A tryptophan on a strand of the target, with a methionine and an isoleucine on the same sheet, was the most distinctive residue of this site. The target was the small ribosomal subunit protein bS6 from Actinomycetes, and the binder was a 64-residue, three-helix minibinder. Every structure and effect here is a prediction, with no binding measurements behind it.

Target: MHKYELMVILDPTIEEKTVSPSLDKFLNVIRNAKGTIDNVDLWGRRRLAYEIAKHKEGIYAVVNMTCTSEAVLELDRQLKISEAVLRTKVLRAEEAIVKIVPVEVPDFSKSEDSPRKGPRKSAPRKSE

Starting binder: SFDEEEREIIDLFLEILPEAKDEEEAQRYFNEFEEALKRSGYFNVSERVFRKLFFIFLLFYEPR

Computed backbone of the complex, before any changes:
Amino acid sequence: MHKYELMVILDPTIEEKTVSPSLDKFLNVIRNAKGTIDNVDLWGRRRLAYEIAKHKEGIYAVVNMTCTSEAVLELDRQLKISEAVLRTKVLRAEEAIVKIVPVEVPDFSKSEDSPRKGPRKSAPRKSE
Amino acid sequence: SFDEEEREIIDLFLEILPEAKDEEEAQRYFNEFEEALKRSGYFNVSERVFRKLFFIFLLFYEPR
């Protein structure tokens, strides 16, 4: 079993309240194969990079799952033939870019003070 | 957490990407967007965000 991540864009004409049940029906492929759905993150309606099937928007969702390669391939096949799906892509979580590049310090503009922040950029929001 | 920052960054990218005329310009926008994030100090959060931005790019420009 391996960890997989699915990103899917659904037809924007699907009613908002039926998005989750519709997606869930596809995900039963994974459950029936004894896989698990680890997370479903519905982003909602967002712009497309280009028009697809005369739509300028689509419904984005990201799904994390743990299953066999056979199960995820069947899910991918079913999604690709569905007219409700504008785009779909599955990657193994391990194939999500493994950073091998030696990490250089990005910028040491301040090393005397606590490396908390320099609110010069709009991103002083370190979580914590 | 990173969720609110991640959403903001992803939404901004999704507003920029449709302005590209073709894949070459989209690749340039992606590269410039990534560089801007690195300069802005988002580097601790950026790895997860960069993976999602790349996934979005592949979704549109490497279909199967």

Binder helix 3 lay across the target's M7, I9 and W43, while helix 1 ran past the target's W43, R46, R47 and A49. Each mutant carried edits to the binder and was compared with the template, meaning the best design up to that point.

The first mutant, E5K/R7Q/D11S/S40N, was predicted to be severely damaging, and no reliable complex emerged. In the template, binder D11 had formed a salt bridge with target R46, binder R7 had sat near that same arginine, and binder E5 had touched target R125. S40 had no consistent partner. Removing acids beside target arginines may have been costly, but no edit could be singled out.

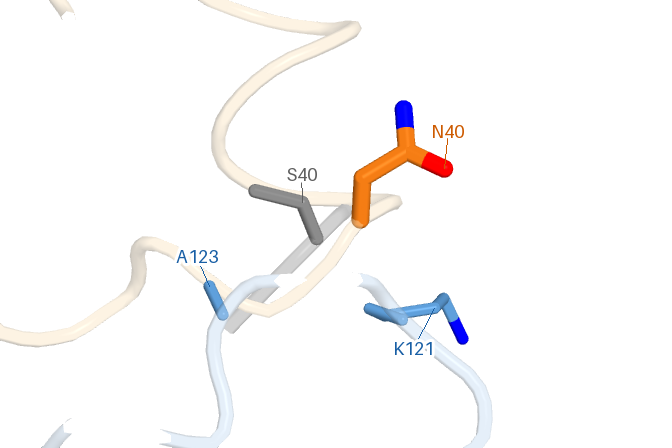
S40N overlaid on the earlier pose near target K121 and A123, with the old side chain gray, the new one orange and target residues blue. Here and below, any dashes link polar atoms that lie close in one sampled model; the discussion ignores those that don't recur across predictions.

E24R, a charge reversal in helix 2, was predicted to be tolerated. Neither side chain made lasting contact with the target. The binder moved a little, pairing its R7 with target D41 and resting its R64 against target K80, for no net gain. The template stayed.

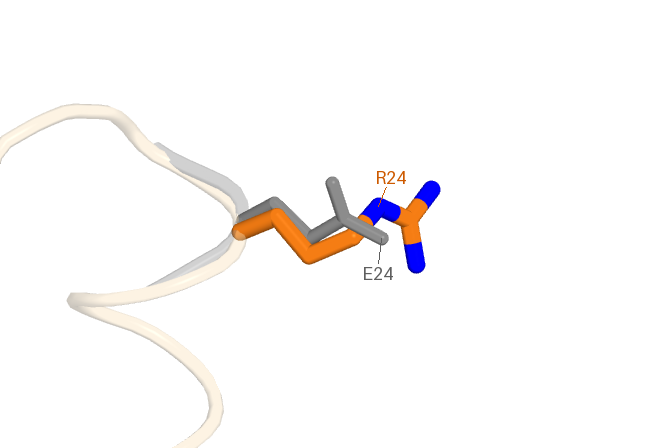
E24R, with no target residue near enough to draw.

E15Q/R51F/F55N/L59K was computed to be highly unfavorable, and the binder could no longer be placed with confidence. Binder E15 had paired with target R47, and binder R51 had touched target A96. Binder F55 and L59 had together covered the target's M7, I9, K89 and L91. Polar replacements probably suited that largely greasy surface poorly, although the other edits may have contributed.

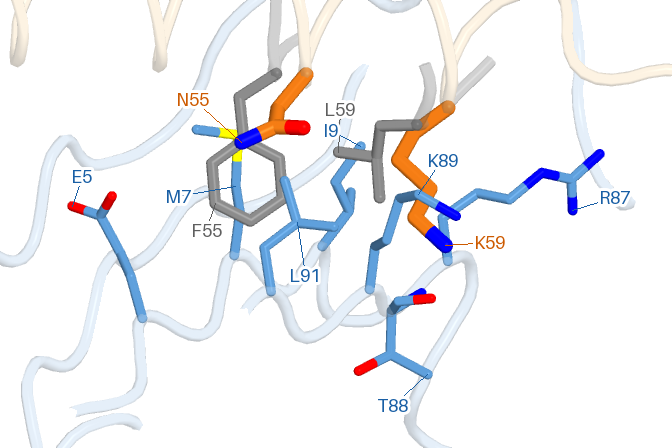
L59K and F55N overlaid on the earlier pose, with target E5, M7, I9, R87, T88, K89 and L91.

E47P alone was expected to hurt badly. This helix 3 glutamate had only grazed target I97, and the proline found no regular partner as the binder shifted. Proline does restrict the backbone, but the contacts did not account for so large a loss.

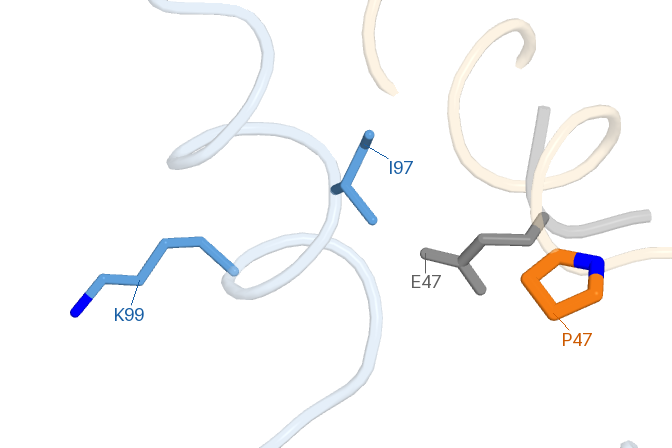
E47P beside target I97 and K99.

For R51M, also in helix 3, the prediction was heavy damage, with no dependable binding geometry. The arginine had leaned on target A96. Methionine keeps a long, flexible chain but lacks the charged, hydrogen-bonding tip, which suggested that the tip mattered more than this modest contact implied.

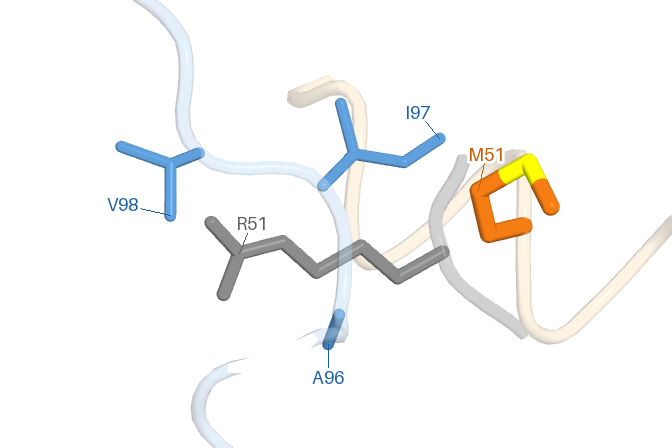
R51M overlaid on the earlier pose near target A96, I97 and V98.

F55L was computed to be favorable. The leucine gave up target L6 but still touched target E5, M7, K89 and L91. As the binder resettled, its R51 reached target A93, its F54 met target L91, and its L59 made a backbone hydrogen bond to target R87. A smaller hydrophobe may have let helix 3 seat more snugly. This mutant became the template.

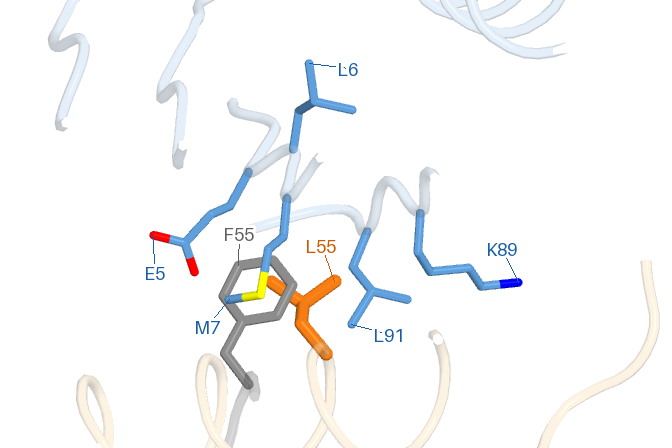
F55L among target E5, L6, M7, K89 and L91.

P18A/Y42P/E47P/L59I was predicted to make little difference and was not kept. Binder A18 held on to target A49 but lost target R47, position 42 stayed out of steady contact, and binder P47 touched target E95. Binder I59 covered the same patch as the leucine, without the hydrogen bond to target R87. Binder E62 traded its salt bridge with target K89 for a backbone hydrogen bond. In this company, E47P did not repeat its earlier damage.

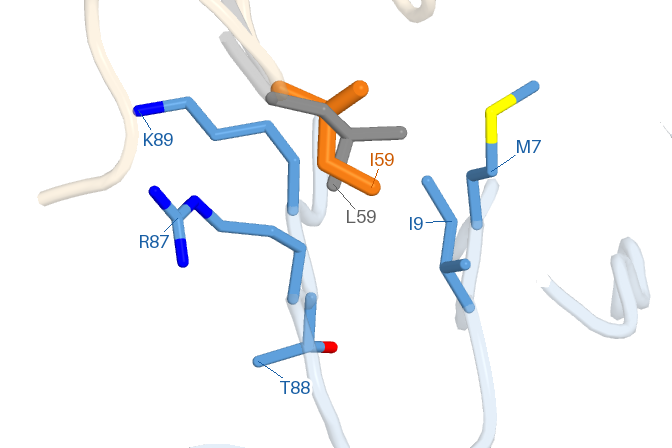
L59I against target M7, I9, R87, T88 and K89.

S40M/E47P/K52R/I56L was expected to hurt a great deal. The binder adopted a different pose, with neither M40 nor P47 engaging the target consistently. Binder R52 kept the lysine's salt bridge to target E5 and added one to target D41, while binder L56 kept target M7 but exchanged target W43 for Y60. The extra salt bridge did not rescue the combination, and the blame could not be assigned.

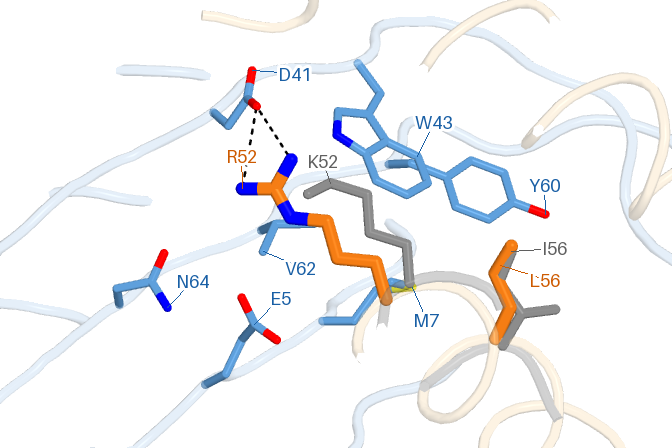
K52R and I56L, with the old binder overlaid on the new pose, near target E5, M7, D41, W43, Y60, V62 and N64.

Q27R/K52R/F54Y/R64Q was predicted to be advantageous and became the template. Binder R52 bridged target E5 and D41, hydrogen-bonded to target N64, and lay against target M7, W43 and V62. Arginine's broad tip can serve more partners than lysine's, making it a plausible contributor, though no mutant isolated it. Binder Y54 stayed on target L91, binder R27 made no steady contact, and binder Q64 only brushed target K80 and T88. Binder F2 also settled against target W43.

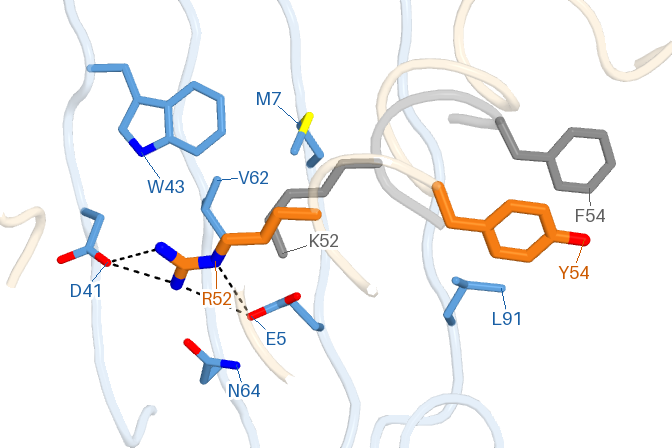
K52R and F54Y with target E5, M7, D41, W43, V62, N64 and L91.

F2I/D11E/F43L/I56F was computed to be strongly unfavorable. Binder I2 lost the phenylalanine's hold on target D41 and W43, and binder L43 lost a faint contact with the target's tail. Binder E11 kept the salt bridge to target R46, and binder F56 added target Y60 to its contacts with M7 and W43. Binder R52 lost target D41, which paired with binder R7 instead. Extra bulk near the tryptophan may have displaced the binder, but the edits were not separated.

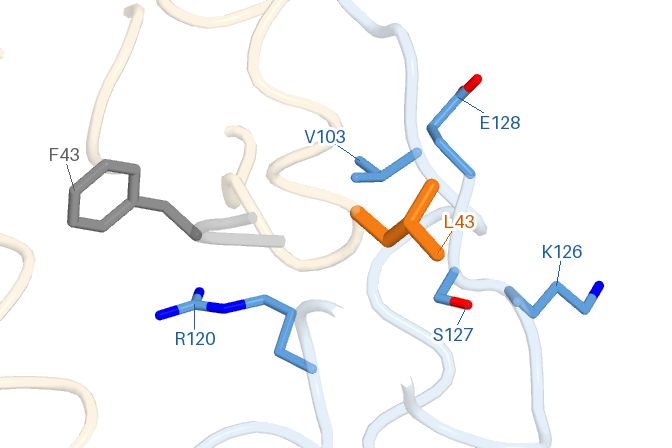
F43L, with the old binder overlaid on the new pose, near target V103, R120, K126, S127 and E128.

E47P, tried alone on this newer template, was predicted to be tolerated and was not adopted. The glutamate had rested against target I97 and I100, and the proline kept I97. The same edit had been very damaging in the starting design, so its effect evidently depended on the rest of the binder.

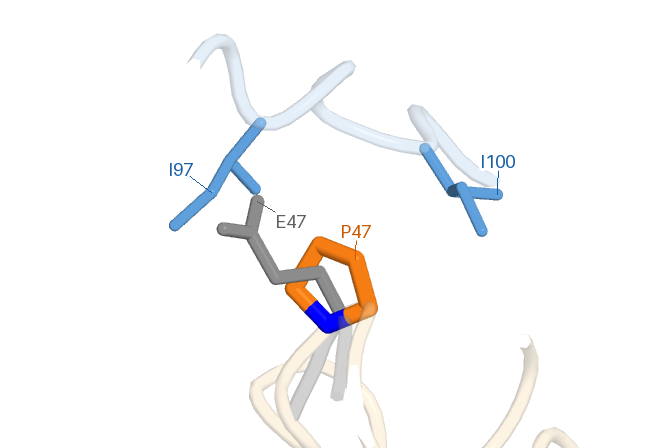
E47P next to target I97 and I100.

With F2Y, near the binder's N-terminus, the computed effect was neutral. Tyrosine still lay against target D41 and W43, though the backbone hydrogen bond to D41 was gone. Binder L55 gained target V90, and binder R52 slipped off target W43. The added hydroxyl brought no apparent benefit.

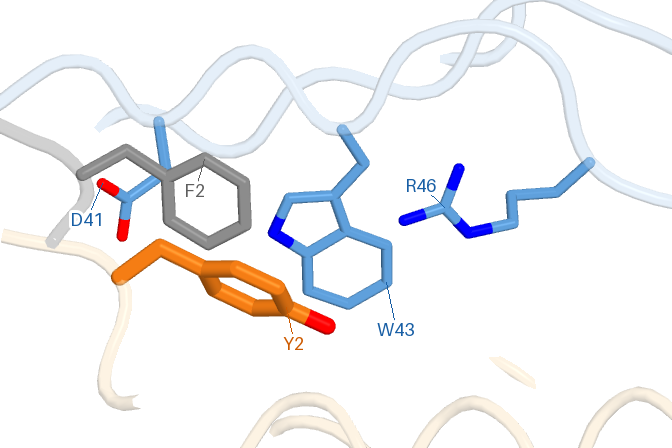
F2Y near target D41, W43 and R46.

F60V, in helix 3, was expected to hurt substantially. The phenylalanine had reached into a pocket formed by target I9, L48, A49, Y50 and I52. Valine touched only Y50, although the backbone hydrogen bond to that residue survived. Binder F2, L17 and R52 also lost contacts with target W43, A49 and M7, respectively. The short side chain probably left the pocket unfilled and unsettled the wider interface.

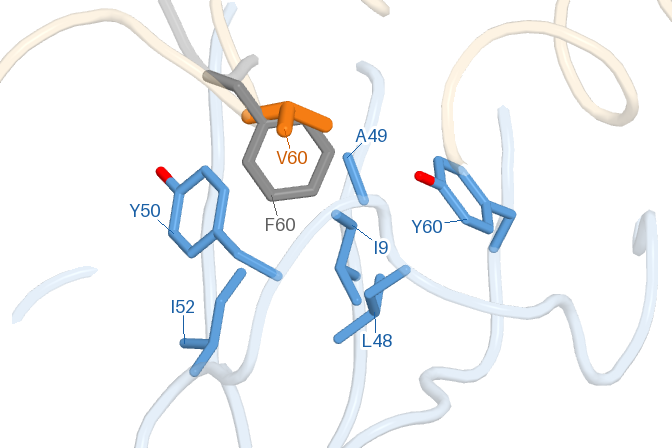
F60V with target I9, L48, A49, Y50, I52 and Y60.

F2R was predicted to be tolerated, leaving the template as it was. The arginine abandoned target D41 and W43 and merely skimmed target V105, while binder R52 again lost target W43. Since both tyrosine and arginine were accepted here, the phenylalanine's contacts appeared dispensable.

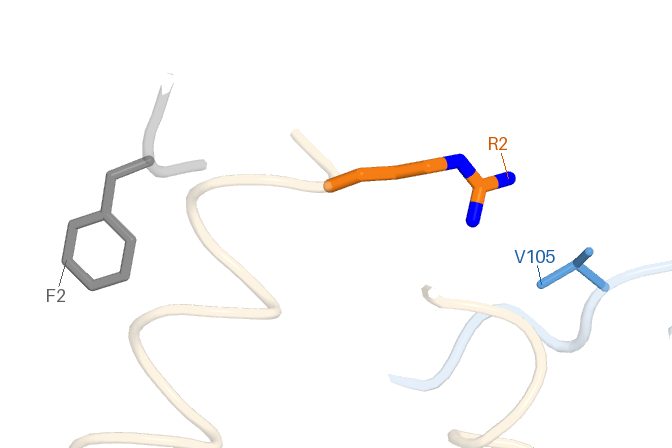
F2R, with the old binder overlaid on the new pose, near target V105.

No real change was computed for E15Q in helix 1. The starting design's salt bridge from this position to target R47 had already faded to a glancing contact in the template, and glutamine made a similar one. The charge seemed to be contributing little by then.

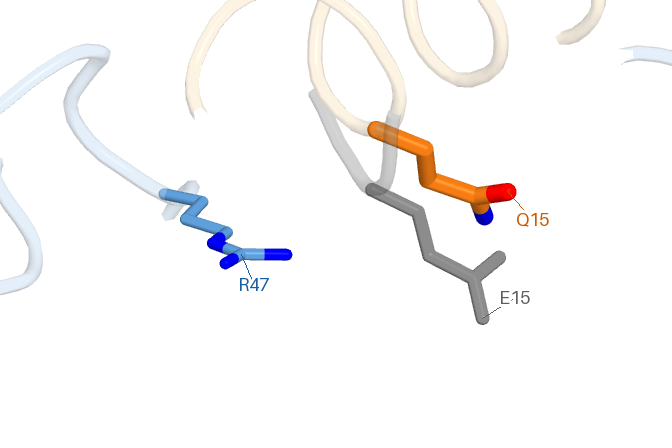
E15Q beside target R47.

F60I was predicted to be very damaging. Like valine, isoleucine kept its contact and backbone hydrogen bond with target Y50 but lost target I9, L48, A49 and I52. Binder F2, L17 and R52 lost the same contacts as before. Hydrophobicity alone was apparently insufficient, since neither beta-branched residue matched the ring's reach.

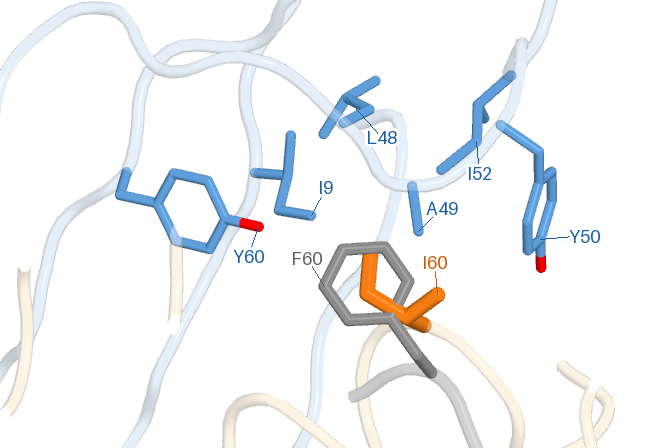
F60I with target I9, L48, A49, Y50, I52 and Y60.

L59D was computed to be sharply unfavorable, and no trustworthy pose remained. The leucine had nestled among target M7, I9, R87, T88 and K89. The arginine and lysine might seem to invite an acid, but their long stems also offer nonpolar surface. Burying a short carboxylate beside M7 and I9 was probably costly, consistent with isoleucine having been accepted here and the lysine-containing mutant having fared poorly.

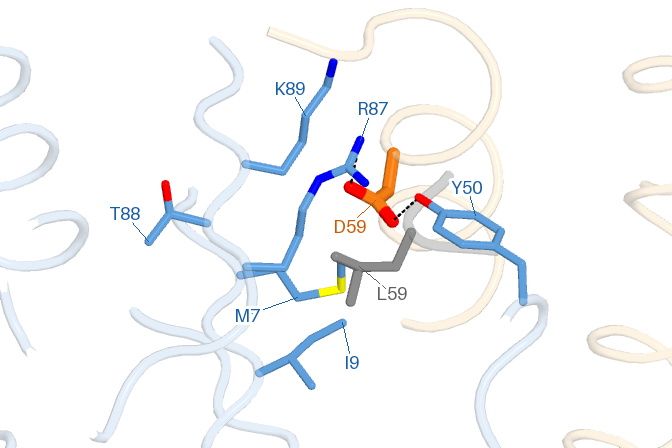
L59D overlaid on the earlier pose, with target M7, I9, Y50, R87, T88 and K89.

The helix 2 edit Y29F was expected neither to help nor to hurt. The tyrosine had touched P115 in the target's tail, whereas phenylalanine had no persistent partner. That peripheral contact seemed to be worth little, and the template was retained.

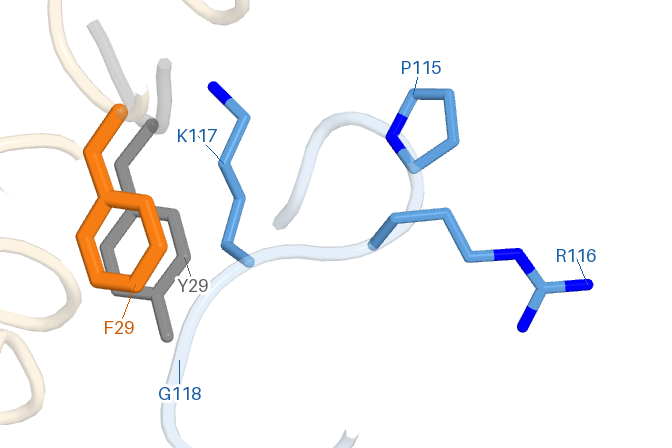
Y29F near target P115, R116, K117 and G118.

S1G/R7D/E8Y/I16W was predicted to do major damage. Binder D7 replaced a like-charge encounter with target R46 by a salt bridge, but binder G1 lost the backbone hydrogen bond to target D41. Binder Y8 only grazed target R116 and K117, and binder W16 gave up the isoleucine's contacts with target P115 and K117 for a light touch on P119. Binder F2 and P18 also came away from target W43 and R47, respectively. The better charge match did not carry the set, and no single cause could be identified.

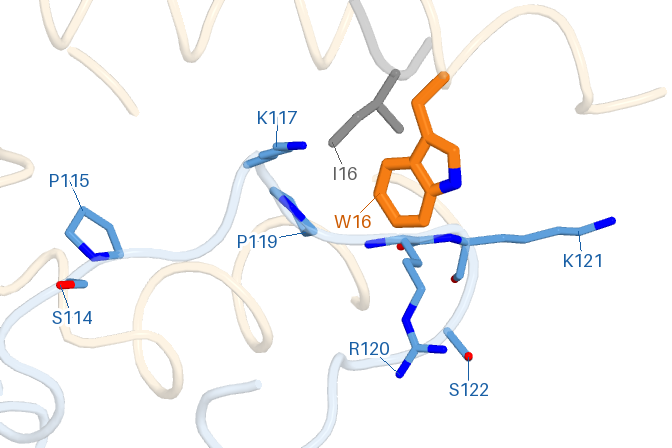
I16W near target S114, P115, K117, P119, R120, K121 and S122.

The best design overall therefore combined F55L with Q27R/K52R/F54Y/R64Q. It was predicted to be far better than the start, with a confidently modelled interface.

Final binder: SFDEEEREIIDLFLEILPEAKDEEEARRYFNEFEEALKRSGYFNVSERVFRRLYLIFLLFYEPQ

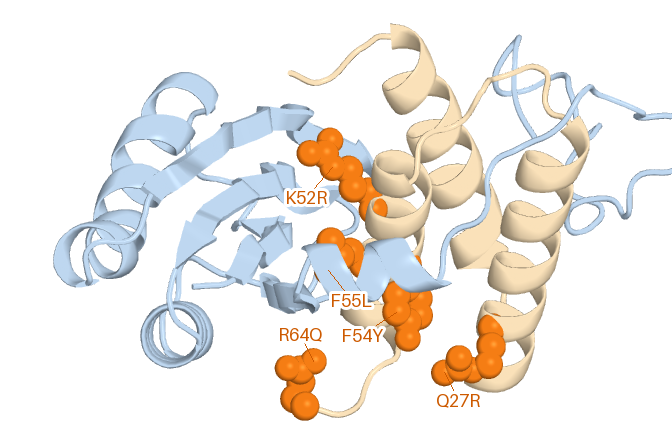
The final complex, with the target pale blue, the binder pale orange and side chains that differ from the start shown as orange spheres.

For this target, the predictions favored an interface carried by binder helix 3. Position 60 did best as phenylalanine, reaching target I9 and the L48 to I52 loop. Position 59 called for an aliphatic side chain over target M7 and I9, and position 55 preferred leucine to phenylalanine beside target M7, K89 and L91. Binder I56 covered target M7 and W43, and its replacements appeared only in unfavorable combinations. Along the polar edge, the models favored keeping binder R51, which ended up paired with target E5, and supported less directly an arginine at 52 spanning target E5 and D41.

Helix 1 added I10 against target W43 and D11 paired with target R46, though neither was tested alone. Binder positions 2, 15, 24 and 29 accepted the single edits tried. The predictions argued against valine or isoleucine at binder position 60, a charge at 59 and methionine at 51, and they made proline at 47 a risk that depended on the surrounding sequence.